# A minibinder for a Micromonospora DUF6194 protein

The starting design, a 74-residue minibinder, lay against a DUF6194 domain-containing protein from Micromonospora with its first helix and two strands. The structures and binding effects described here are model predictions, not experimental findings.

Target sequence: MPGFDETSQLDRPGVFRLNLDLGRAEFERLFRFPPKDFEEHRDEFDFARLDTVVPHPGYALYGFGSIVMPGPQMLPEIDRLLAIAHARAVDRHERASHQAADQQC

Starting binder: ENPLLELLLRNRLFVIETDEGIIVLSFERPLGDNRYRARGIVNGKRERVEITIEGDRVRIRSKNFDLRIRARRR

The two are predicted to dock like this:
Amino acid sequence: MPGFDETSQLDRPGVFRLNLDLGRAEFERLFRFPPKDFEEHRDEFDFARLDTVVPHPGYALYGFGSIVMPGPQMLPEIDRLLAIAHARAVDRHERASHQAADQQC
Amino acid sequence: ENPLLELLLRNRLFVIETDEGIIVLSFERPLGDNRYRARGIVNGKRERVEITIEGDRVRIRSKNFDLRIRARRR
Repeated sequence: MPGFDETSQLDRPGVFRLNLDLGRAEFERLFRFPPKDFEEHRDEFDFARLDTVVPHPGYALYGFGSIVMPGPQMLPEIDRLLAIAHARAVDRHERASHQAADQQC
Repeated sequence: ENPLLELLLRNRLFVIETDEGIIVLSFERPLGDNRYRARGIVNGKRERVEITIEGDRVRIRSKNFDLRIRARRR
């Protein structure tokens, strides 16, 4: 993904970025602005900085955060954020299943 | 401790990005000797993935890809 990789400099040896599907509410709680306002705030963040939760430079509009090379001190917070992302995925699956069943009535 | 391993073992879905692309991992079980099995999605294809952890180095591989990343220990 050109552009995304350059913004966070993912071409550094062994470097990876972890995606965090926060959703609107958690995104706004963490960053103090809604996802739709990301471009007004883009310059407040260093997307190549390690071990720092920031908006996802490419998917912030959709409520995604990210962290490059998370370290041990961030583990509890990352674990909490990943649990939020997991709960959102489960909730989407359950709603999609119920809607499909209703539509076949 | 290897923070990437701890996150992987606790979470069912783990999405990482490198300059080689986006990889979605779902942990299944340990295999012994610092090896772990997971399911991966790379370029839309589901693959069985073996993860090997040695110090701060993490290797994620399958039949069709072989990725090396580093875990940040401090």

Binder helix 1 rested on the target's Leu75–Leu82 helix, with binder Arg10 forming a salt bridge to target Asp79. Strand 1 paired with the target's Arg17–Asn19 strand, while strand 6 hydrogen-bonded to target Gly14. Binder Leu4, Ile16, Thr18 and Ile69 gathered around target Phe16. All mutations below are in the binder.

## Helix 1 and the paired strand

The first candidate, Leu4→Arg, Arg10→Met and Thr18→Trp, came out far behind the start in the prediction. It could not be docked reliably. Charge and bulk beside target Phe16 may have been disruptive, and methionine could not form the salt bridge.

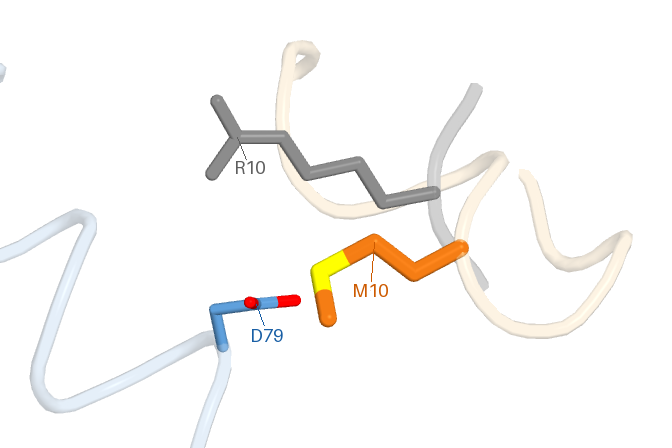
Arg10→Met near target Asp79, overlaid on the earlier pose, with the old side chain gray, the new one orange and target residues blue. Only one of the repeated predictions is pictured each time, with dashes for its possible hydrogen bonds; the description keeps to bonds found in a majority of the models.

Leu7→Tyr, Glu17→Asp and Arg73→Thr came out behind. The shorter Asp17 kept the salt bridge to target Arg17, but binder Tyr7 lacked leucine's contact with target Asp79. Packing against target Leu75, Leu82 and Phe16 also thinned, perhaps because the ring shifted the helix.

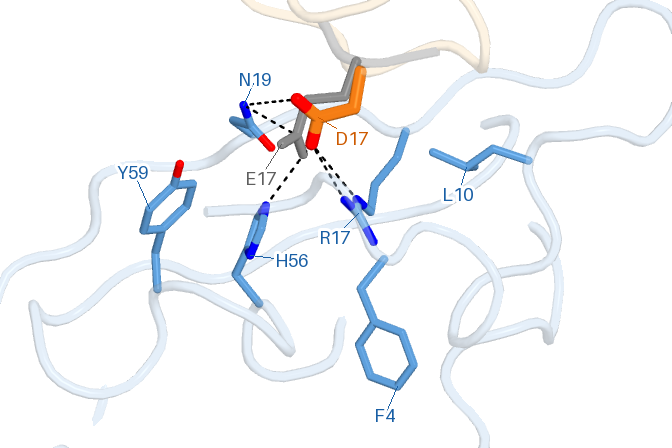
Glu17→Asp with target Arg17, Asn19 and His56.

Pro3→Leu, Leu4→Phe and Asn11→His came out far ahead in the prediction and became the running best. Binder Leu3 lay against target Gly71 and Pro72, and binder Phe4 offered target Phe16 an aromatic partner. Binder His11 kept asparagine's contact with target Leu82 and added a hydrogen bond to Asp79. Any of these could have contributed.

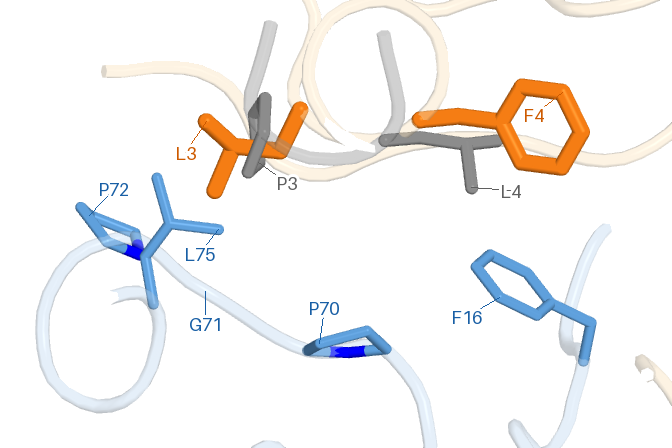
Pro3→Leu and Leu4→Phe with target Phe16, Gly71, Pro72 and Leu75.

With Leu3→Ala, Leu7→Lys and Arg70→Lys, the prediction fell far behind the running best. Binder Lys70 held the backbone bond to target Gly14, but the small Ala3 lost its footing. Binder Phe4 left target Phe16 for the Pro70–Pro72 stretch, and the salt bridge to target Asp79 disappeared, suggesting a displaced helix.

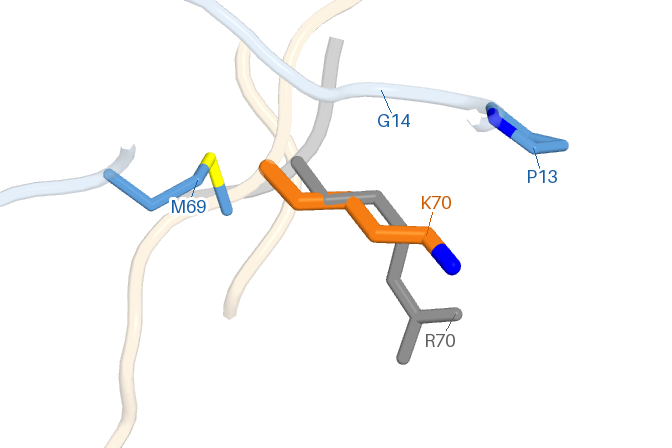
Arg70→Lys with target Pro13, Gly14 and Met69.

The candidate carrying Leu7→Phe, Glu17→Tyr and Ile69→Gln also landed far behind. Its placement was too uncertain to interpret, though it had given up both the acid facing target Arg17 and a hydrophobic neighbor of target Phe16.

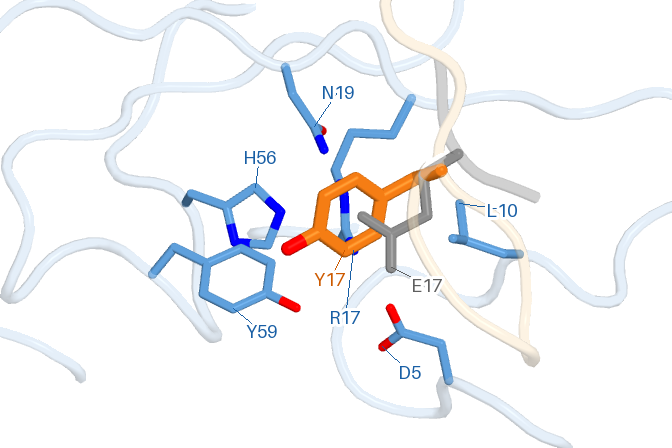
Glu17→Tyr, overlaid on the earlier pose, near target Arg17, Asn19 and His56.

Phe4→Leu, His11→Asn and Val15→Pro came out far behind too. Binder Leu4 only grazed target Phe16, while Asn11 still hydrogen-bonded to target Asp79. Binder Pro15 retained a backbone bond to target Asn19, but proline lacks an amide hydrogen and may have strained the strand.

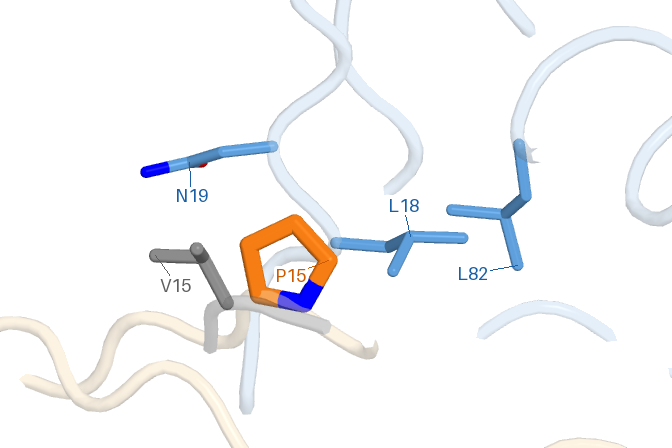
Val15→Pro with target Leu18, Asn19 and Leu82.

## Strand 6 and the flanking loops

Asp19→Tyr, Ile69→Glu and Arg70→Trp put the next candidate far behind in the prediction. Binder Glu69 let go of target Gly14 and Phe16, as might be expected of a charge beside a nonpolar surface, and Trp70 lost the backbone bond to target Gly14. Binder Tyr19 traded target Phe4 and Leu10 for Pro2.

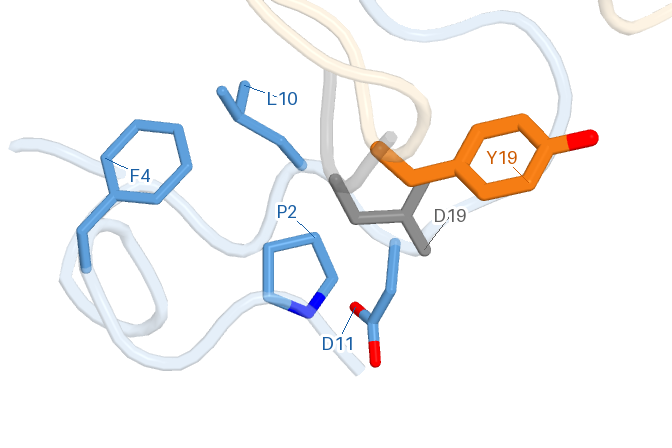
Asp19→Tyr with target Pro2, Phe4, Leu10 and Asp11.

Leu3→Gly, Arg10→Gln and Arg70→Glu likewise trailed by a wide margin. Binder Gly3 had no side chain to cover target Gly71 and Pro72, neutral Gln10 merely brushed target Asp79, and binder Phe4 slipped off target Phe16. Binder Glu70 kept its backbone bond but lost its packing against target Gly14.

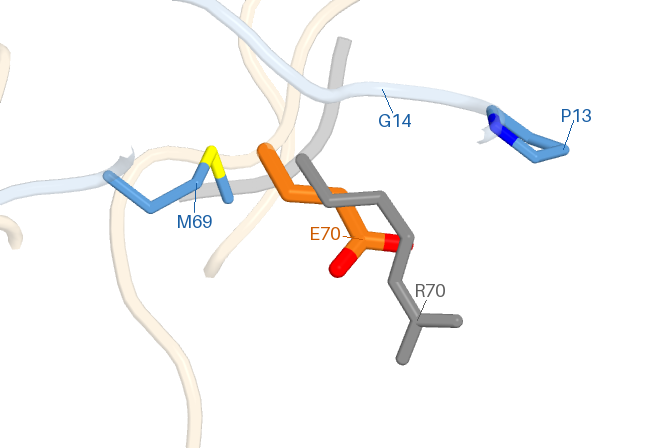
Arg70→Glu with target Pro13, Gly14 and Met69.

Glu6→Asp, Arg10→Ile and Arg72→Lys came out about level, so the running best stayed. Binder Ile10 abandoned the salt bridge, and Lys72 lost arginine's hydrogen bond to the target Met69 backbone. Even the contact between binder Phe4 and target Phe16 went. New packing of binder Asp6 and Leu3 against target Leu75 may have compensated.

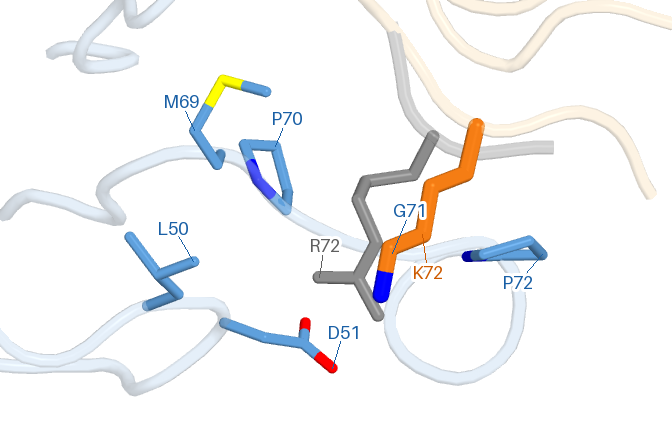
Arg72→Lys with target Met69, Pro70, Gly71 and Pro72.

## Strand 1 and its neighbors

The prediction placed Glu17→Lys, Asp19→Val and Arg68→Lys far behind. Binder Lys17 kept the backbone pairing but lost the salt bridge to target Arg17 and the hydrogen bonds to Asn19 and His56. Repulsion between like charges was a plausible cause, although binder Val19 also lost touch with target Phe4 and Leu10.

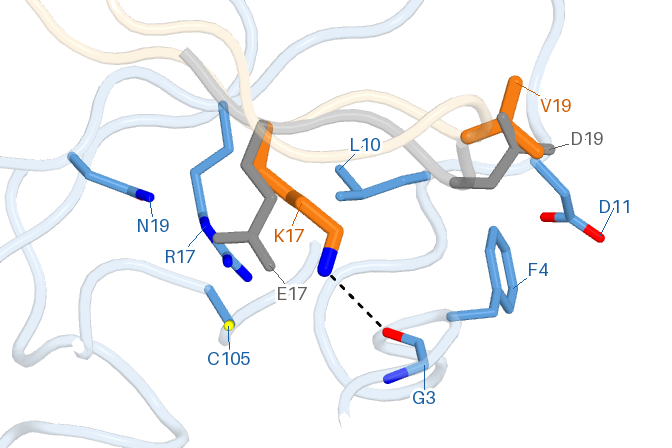
Glu17→Lys and Asp19→Val with target Leu10, Asp11, Arg17 and Asn19.

Arg10→Lys, Ile16→Thr and Arg68→Lys came out far behind, a result the contacts did little to explain. Binder Lys10 still paired with target Asp79, and Thr16 still touched target Phe16. A smaller, more polar side chain beside that ring may nevertheless have been costly.

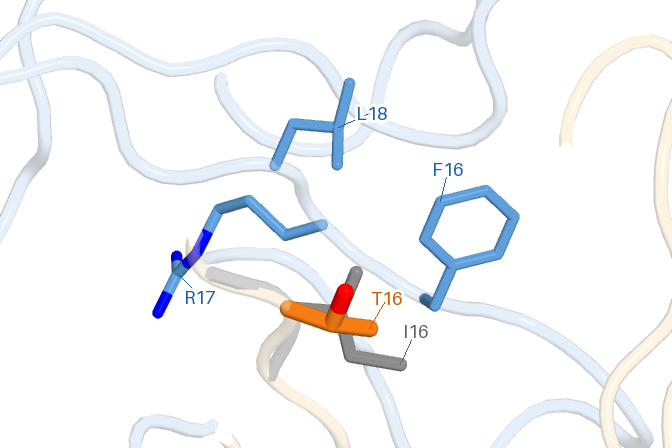
Ile16→Thr with target Phe16, Arg17 and Leu18.

Glu17→Asp, Asp19→Asn and Arg73→Lys drew roughly level and were not kept. Binder Asp17 reproduced glutamate's interactions with target Arg17, Asn19 and His56, suggesting that charge mattered more than length. Binder Asn19 retained only target Asp11, without evident cost.

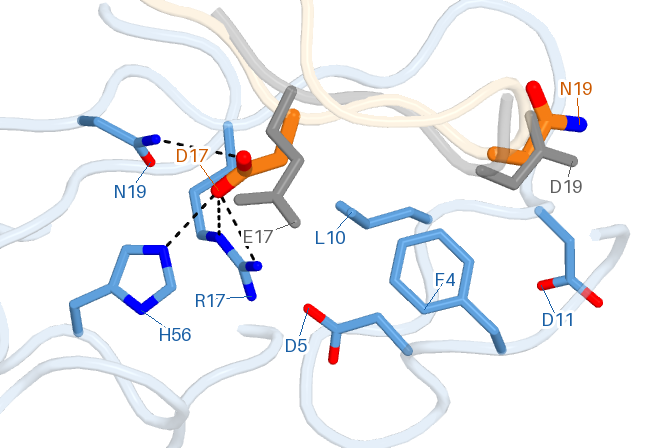
Glu17→Asp and Asp19→Asn with target Asp11, Arg17, Asn19 and His56.

## The helix and the surface around target Asp79

Leu7→Ala, Glu17→Asp and Arg74→Tyr ended far behind in the prediction. Binder Asp17 again held its partners, but Ala7 no longer reached target Leu75, which binder Tyr74 now contacted. Binder Phe4 and Thr18 both left target Phe16, perhaps because the smaller alanine let the helix resettle.

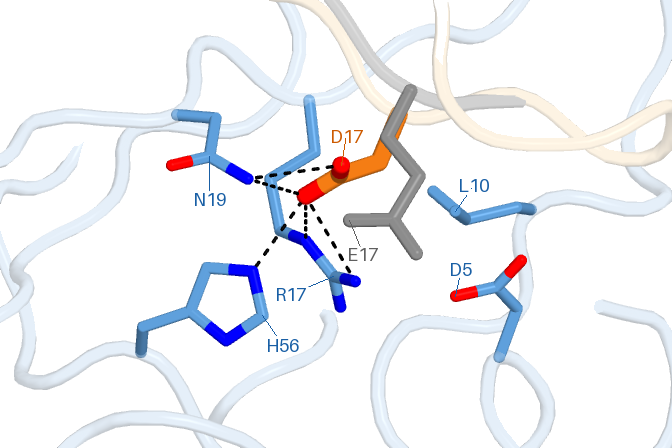
Glu17→Asp with target Arg17, Asn19 and His56.

Phe4→His, Arg10→Phe and Ile69→Asp also came out far behind. No dependable binding arrangement emerged. Two nonpolar neighbors of target Phe16 had turned polar, and an uncharged ring had replaced the salt-bridge partner of target Asp79.

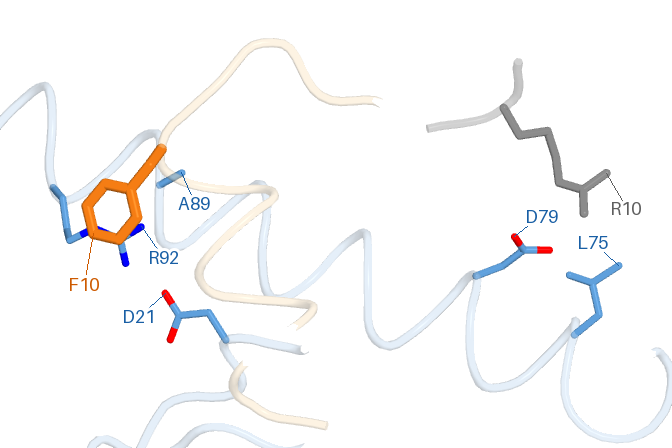
Arg10→Phe, overlaid on the earlier pose, near target Leu75 and Asp79.

Glu6→Tyr, Arg10→Lys and Glu17→Asp came out ahead in the prediction and were carried forward. Where glutamate had only skimmed target Leu75, binder Tyr6 lay against it and hydrogen-bonded to Asp79. Binder Lys10 and Asp17 preserved their salt bridges. Tyrosine suits this mix of nonpolar surface and acid, making it the likeliest contributor, though it was never tested alone.

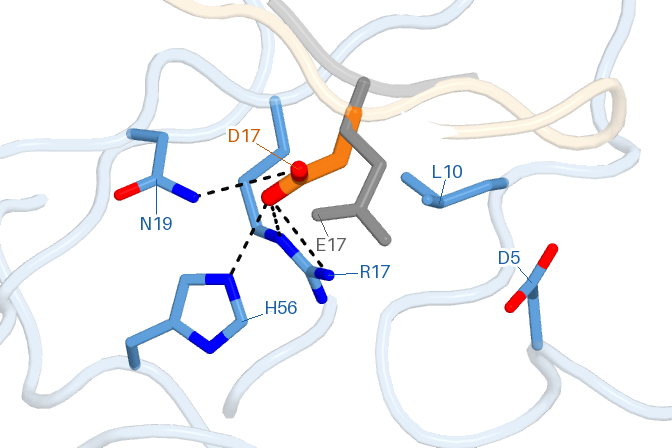
Glu17→Asp beside target Leu10, Arg17, Asn19 and His56.

Lys10→Arg, Phe14→Leu and Pro30→Lys left the prediction about unchanged and were set aside. Binder Arg10 kept the salt bridge, Leu14 touched target Leu82 as well as Leu18, and position 30 stayed clear of the target. Both the basic and the hydrophobic swap appeared to be tolerated.

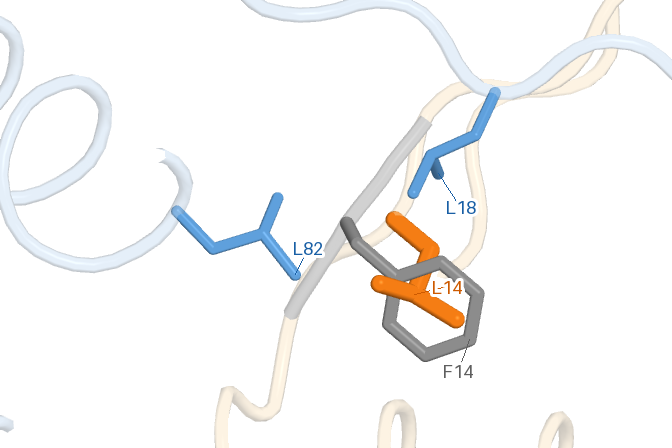
Phe14→Leu with target Leu18 and Leu82.

## The interface as a whole

The best design combined Pro3→Leu, Leu4→Phe, Glu6→Tyr, Arg10→Lys, Asn11→His and Glu17→Asp. It came out far ahead of the start in the prediction, with a confidently modelled interface.

Final binder: ENLFLYLLLKHRLFVIDTDEGIIVLSFERPLGDNRYRARGIVNGKRERVEITIEGDRVRIRSKNFDLRIRARRR

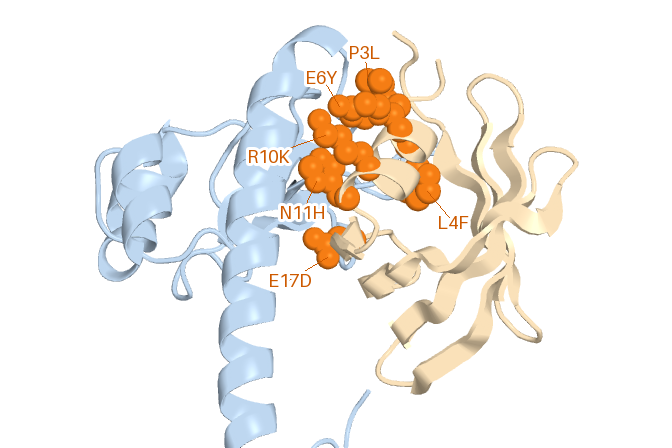
The final complex, with the target pale blue, the binder pale orange and the side chains changed from the start shown as orange spheres.

Because mutations came in groups, individual preferences remain inferences. The predictions favored nonpolar cover for target Phe16 from binder Phe4, Ile16 and Ile69, with Leu3 over target Gly71 and Pro72 and Phe or Leu at binder position 14 against target Leu18. They favored backbone pairing through binder positions 15, 17 and 70, and either Asp or Glu at 17 facing target Arg17. Around target Asp79, the preferred binder residues were the hydrogen-bond donors Tyr6 and His11, plus Lys or Arg at 10, although one candidate lost that salt bridge and stayed level.

The predictions disfavored candidates with polar residues at binder positions 4, 16 or 69, very small ones at 3, proline at 15, or a non-acidic residue at 17. They also favored leaving binder Leu7 alone, since every candidate that replaced it came out behind.